# Binder side chains at the surface of a TY-Chap domain

The target is a bacterial TY-Chap central domain-containing protein.

Target sequence: MSTPESLIVSTQDTLKRVLADKFPSAIDFGDGSYAIPYGSSSVMIVVRPFTETDTMVEFMAQVVTDATITDELMRWLLRKNVELHFGGFGLLFDDTVVFSYAIPGANLSTNEIEAAITSVSIIADHYDDEIVKMAGGKRVIDATID

Starting minibinder sequence: MSEEEKEFMRLVEEIAERRGPPTNSDEWREVLKEVIEEGSPEASNIGLQMLRLLEYPARMKEDGRFRELV

Co-folded model of the target and the binder:
């Protein structure tokens, strides 16, 4: 048996309550995912199955699109990940640079949710210019349609 | 909340009045497309970021084993 549905629902209810209280701009997409606008990037939040006794809550922000993925950039991202206390940089299937953070969700507190959102948002905003200077591409705040 | 975020939310509310409140990802996709078309550059960018986030769960390959290794 995988993660009980009741535990997923309980985690979603906790997240919904904290977002309504602390992040009123958060959007509930109705499929168990949420997004919060923040400065230069929006934060995705997804509740996922994890173990028979716990859930996982993933927080992710897009940082830079269309960068050239060079050895220099990859080394920079890996070394930065050692310097950071929470989460890590990564690449999506389309080479979008993201920063993500995942925590067990069954006993999440308000403070843990706030810290995760804040950390992902601040780090994504803080480093986007440096990544673009090194590797090109666009900060997500600079993306446009056409 | 920043001024850009406030503008984004006001536009979402206006569109939701016209279309009915969105309740699922398909309805949200349509709302976000209208935000992108009607918004200032800043509000449109927030809409674009949100639309991209909606597409990622549908496009990401999720490996249950990878996510459940512990």

All structures and outcomes described here are computed predictions, and none has been tested experimentally.

## Contacts with the target's loops

The first candidate swaps binder Trp28 to Ile and Asn45 to Met. Trp28 rests against target Ile27 and Phe29 and hydrogen-bonds to the Asp28 backbone, while Asn45 bonds to the backbone of target Val140, Ile141 and Ala143. With these swaps, predicted binding falls sharply. No reliable complex emerges, possibly because neither new side chain can donate those bonds.

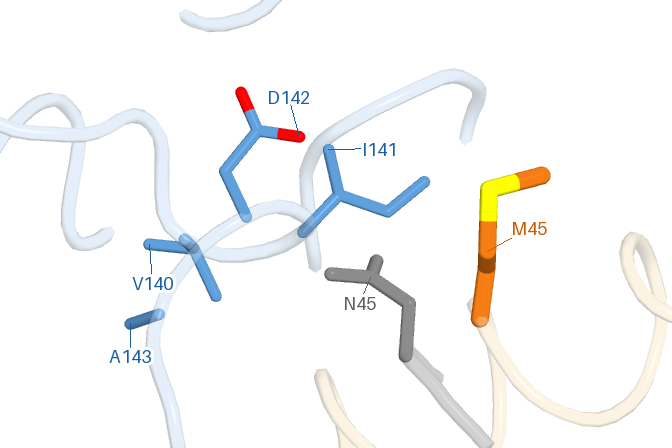
Asn45 to Met, with the old side chain gray, the new one orange and target Val140 through Ala143 blue. The close-ups each come from a single predicted structure, whose polar contacts are dashed; the text counts only contacts that most of the models share.

The next swaps are Glu5 to Asp and Arg59 to Gln. Glu5 touches target Pro37 and bonds to the Gly39 backbone; Arg59 touches target Phe93. The pair likely makes the binder neither tighter nor looser. Both replacements keep these contacts, so shorter side chains apparently suffice here.

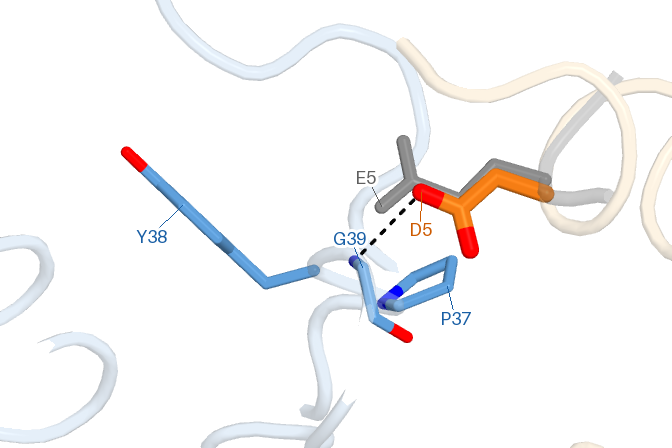
Glu5 to Asp beside target Pro37, Tyr38 and Gly39.

Lys6 to Arg, at a position without stable target contact, accompanies Trp28 to Tyr, against target Ile27 and Phe29. The combination strongly disfavors predicted binding. The binder can no longer be placed with confidence.

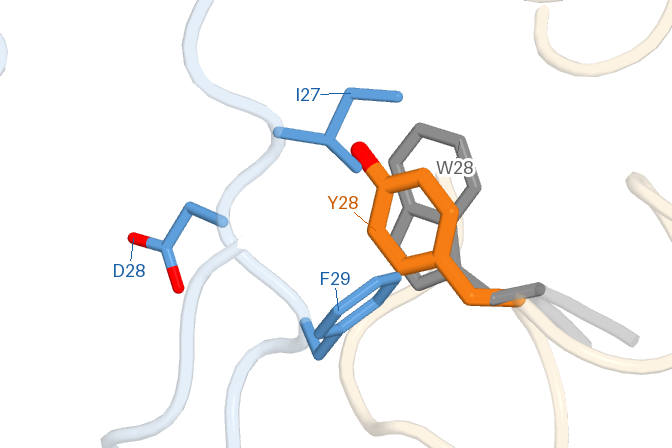
Trp28 to Tyr beside target Ile27, Asp28 and Phe29.

Trp28 to Tyr is next paired with Arg67 to Lys, in a binder loop touching target Arg48. If both are applied, binding is expected to drop steeply. Again, no dependable arrangement is found.

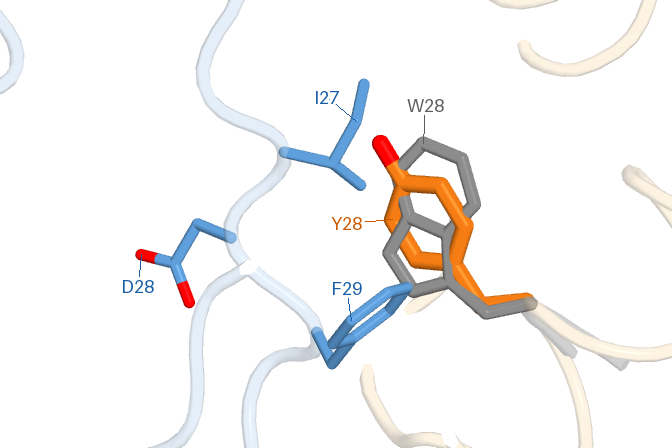
Trp28 to Tyr near target Ile27 through Phe29.

Another candidate combines Trp28 to Tyr with Met9 to Ile, where methionine touches target Ser25. This likely makes a much looser binder, and its placement remains uncertain. The shared tyrosine is the probable cause across these three candidates, perhaps because it cannot reproduce the indole's packing and hydrogen bond together.

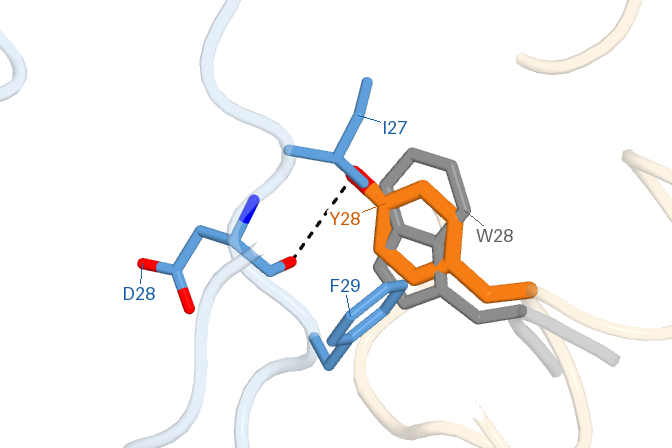
Target Ile27, Asp28 and Phe29 around the Trp28 to Tyr swap.

## The binder's third helix and tail

Phe66 to Asp alters a tail residue with no lasting target contact. The swap favors predicted binding and enters the current lead. Aspartate makes no stable contact either, so the contacts leave the gain unexplained.

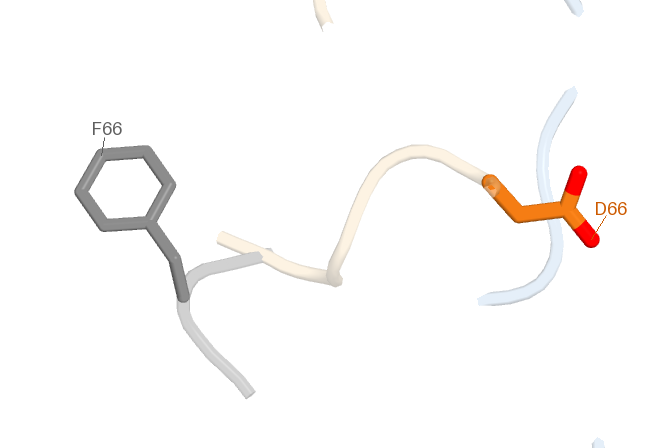
Phe66 to Asp, with the old binder overlaid on the new pose and no target residue near enough to draw.

Ser44 to Ala and Pro57 to Phe change two third-helix residues that do not steadily engage the target. With both applied, predicted binding rises, and both are kept. Phe57 lies against target Met44, Val46, Glu58 and Met60, while Ala44 remains unengaged. Covering this largely nonpolar patch plausibly helps, although either swap could also stabilize the helix.

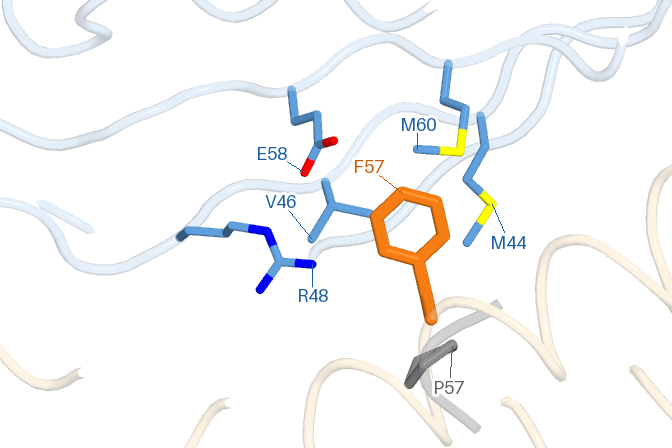
Pro57 to Phe beside target Met44, Val46, Glu58 and Met60.

Met50 to Ile comes with Leu69 to Ile. Met50 contacts target Ile27, Ala35, Ile36, Pro37 and Ser42, and Leu69 contacts target Phe50. The pair likely tightens binding and is carried forward. Ile50 meets target Phe29, Ala35, Pro37 and Ser42, whereas Ile69 only grazes the target. Binder Ile46 now reaches target Tyr38 and Gly39, suggesting a better-seated helix.

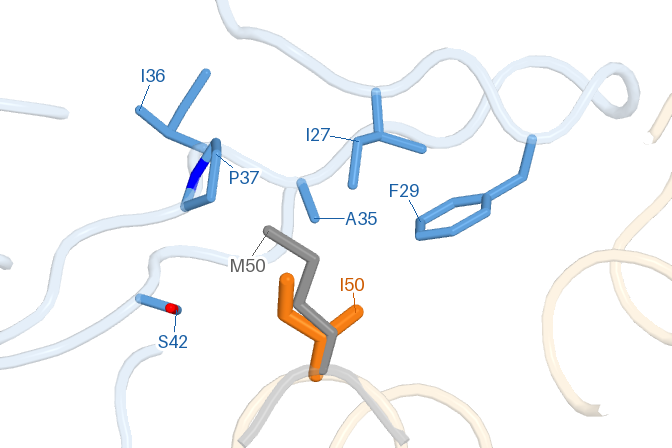
Met50 to Ile among target Ile27, Phe29, Ala35, Pro37 and Ser42.

## Around the target's Pro37 to Ser42 loop

Glu5 to Asp returns alone, with the glutamate now touching target Tyr38 and bonding to the Gly39 backbone. The swap disfavors predicted binding. Aspartate keeps both contacts, but binder Asn45 and Gln49 each lose a hydrogen bond. Given the earlier neutral pairing, the cost of shortening seems to depend on the surrounding sequence.

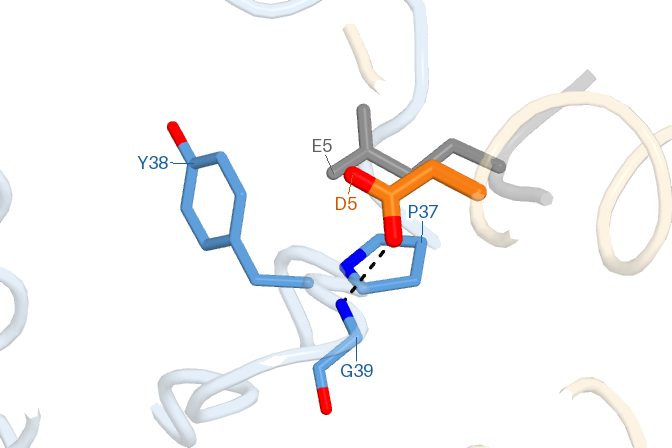
Glu5 to Asp near target Pro37 through Gly39.

Phe8 to His is tried with Thr23 to Ile. Phe8 covers target Ile27 and Pro37, and Thr23 brushes target Phe29 and Gly30. If both are made, computed binding falls sharply. His8 only skims its partners and Ile23 stays peripheral, which points to lost hydrophobic packing at position 8.

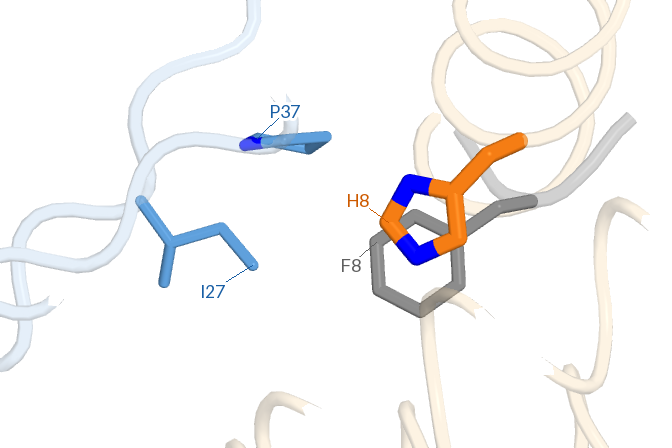
Phe8 to His beside target Ile27 and Pro37.

The next candidate carries Gln49 to Leu and Asp66 to Glu. Gln49 hydrogen-bonds to the target's Gly39 backbone and to both backbone and side chain of Ser42; Asp66 grazes target Arg48 and Pro49. The binder likely becomes much looser. Leu49 touches target Gln62 and Val140 but forfeits those bonds, a loss that probably outweighs the new backbone bond from Glu66 to target Arg48.

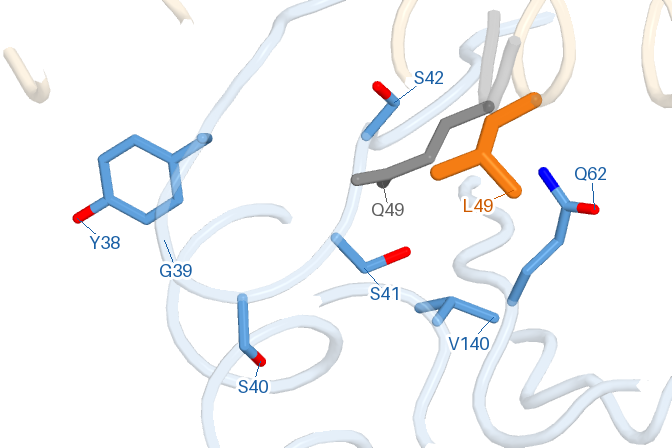
Gln49 to Leu beside target Gly39, Ser42, Gln62 and Val140.

Glu5 to Ala, beside target Tyr38 and Gly39, is combined with Phe57 to Tyr, on the patch around target Met44. Together they disfavor predicted binding. Ala5 loses the bond to target Gly39, and Tyr57 bonds to target Glu58 but leaves target Met60. Either loss could be responsible.

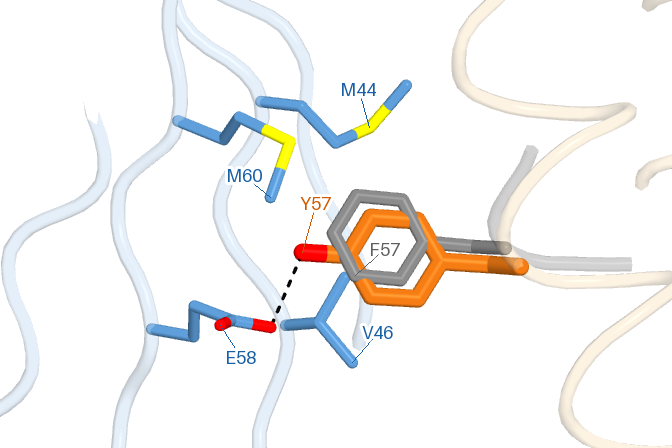
Phe57 to Tyr beside target Met44, Val46, Glu58 and Met60.

Glu4 to Arg changes a residue that scarcely reaches target Gly39, while Gln49 to Met changes the partner of target Ser42. With these swaps, binding is expected to decline. Arg4 touches target Ile141, and Met49 lies against target Ser41, Ser42 and Val140. Packing apparently cannot replace glutamine's side-chain hydrogen bonds.

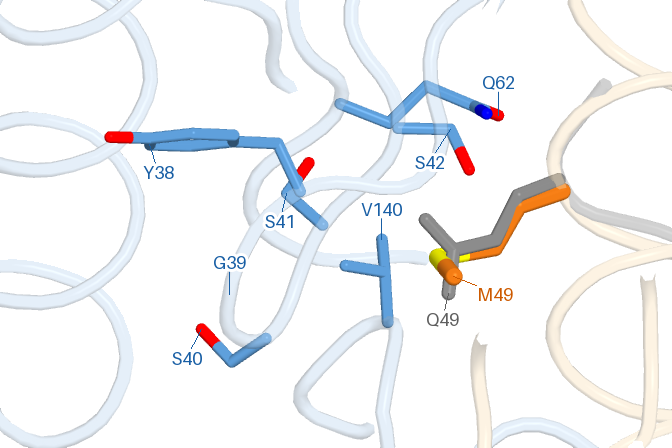
Gln49 to Met beside target Ser41, Ser42, Gln62 and Val140.

Gln49 to Glu, alone, puts a similarly shaped acid at the same loop. It likely makes the binder far looser than the current lead. Glutamate keeps the bonds to target Ser42 but not those to Gly39 and Gln62. The site probably needs the amide's hydrogen-bond donor and penalizes a partly buried charge.

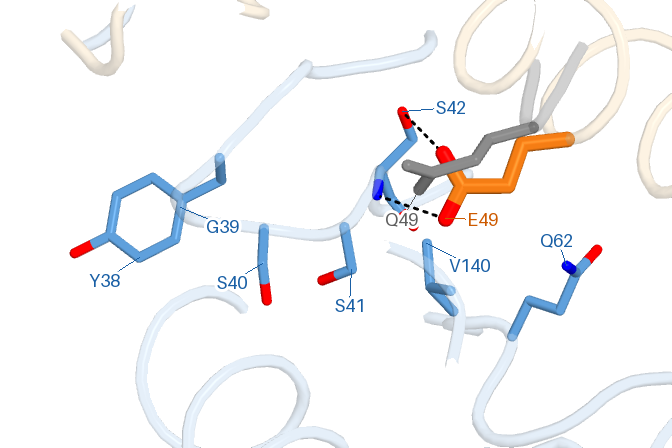
Gln49 to Glu beside target Gly39, Ser42 and Gln62.

## The target's Phe29 surface and outlying contacts

Ile50 to Val shortens a side chain touching target Phe29, Ala35, Pro37 and Ser42. The swap disfavors modelled binding. Valine gains target Ile27 but loses Pro37 and Ser42, suggesting that isoleucine's extra carbon helps hold that loop.

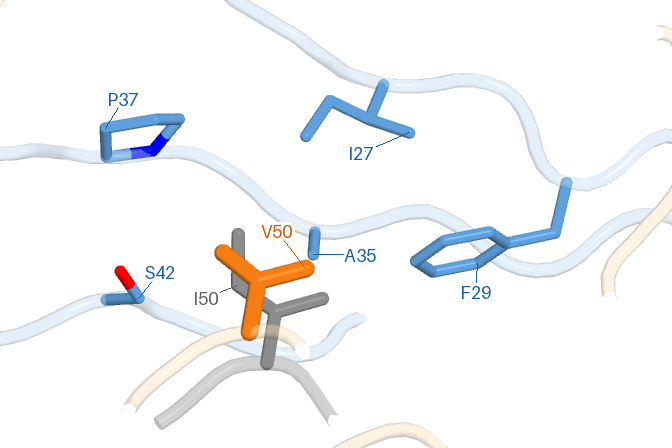
Ile50 to Val among target Ile27, Phe29, Ala35, Pro37 and Ser42.

Trp28 to Phe, at the target's Ile27 to Phe29 stretch, accompanies Arg52 to Glu, which replaces a residue resting on target Gln62. If both are applied, predicted binding drops steeply. Phe28 retains the packing without the bond to target Asp28, and Glu52 bonds to target Gln62 but approaches target Asp94. The missing bond and charge repulsion may both contribute.

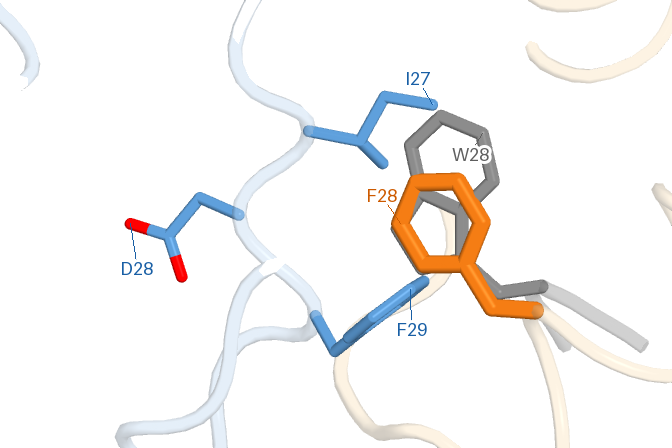
Trp28 to Phe beside target Ile27, Asp28 and Phe29.

Leu54 to Ala and Met60 to Glu change binder residues touching target Phe29 and Arg48, respectively. They likely make a tighter binder, which becomes the current lead. Ala54 still reaches target Phe29, and Glu60 forms a salt bridge with target Arg48. That charge pair is a plausible cause, although neither swap is tested alone.

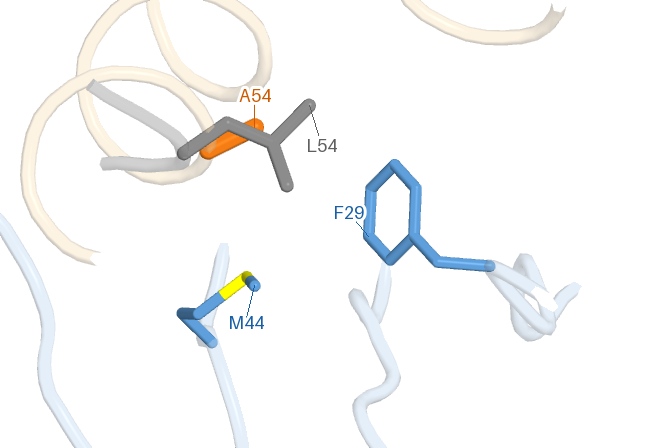
Leu54 to Ala beside target Phe29 and Met44.

Asn45 to Lys is paired with Ile69 to Tyr. Asn45 bonds to the backbone of target Val140, Ile141 and Ala143, while Ile69 has no stable partner. The pair strongly disfavors predicted binding. Of those bonds, Lys45 keeps only the one to Ile141, and binder Arg67 nears the like-charged target Arg48. These changes probably outweigh Tyr69's new packing against target Phe50 and Met56.

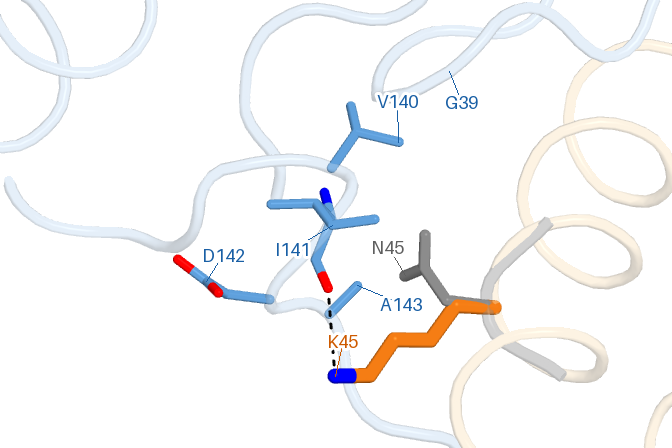
Asn45 to Lys beside target Gly39 and Val140 through Ala143.

## The interface as a whole

The best design carries Ser44 to Ala, Met50 to Ile, Leu54 to Ala, Pro57 to Phe, Met60 to Glu, Phe66 to Asp and Leu69 to Ile. It is predicted to bind far better than the starting design, with a confidently modelled interface.

Final sequence: MSEEEKEFMRLVEEIAERRGPPTNSDEWREVLKEVIEEGSPEAANIGLQILRLAEYFAREKEDGRDREIV

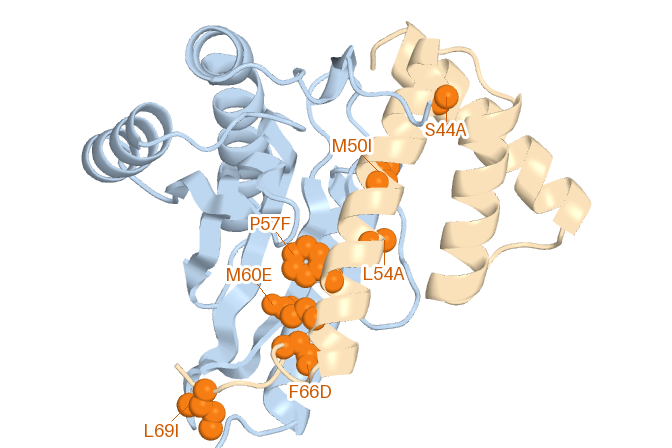
The final complex, with the target pale blue, the binder pale orange and side chains that differ from the start as orange spheres.

The predictions favor a binder that hydrogen-bonds to the target's backbone through an indole at position 28 and neutral amides at Asn45 and Gln49. Around these they favor nonpolar packing: Phe8 on target Ile27 and Pro37, Ile50 on target Ala35 and Pro37, and Phe57 on target Met44, Val46 and Met60. Glutamate appears to suit position 5, beside target Gly39, and position 60, opposite target Arg48. Several of these preferences rest on paired swaps.

The predictions argue against smaller residues at binder positions 28 and 50 than tryptophan and isoleucine, nonpolar or charged replacements for either amide, a polar ring at position 8, and probably an acid near target Asp94.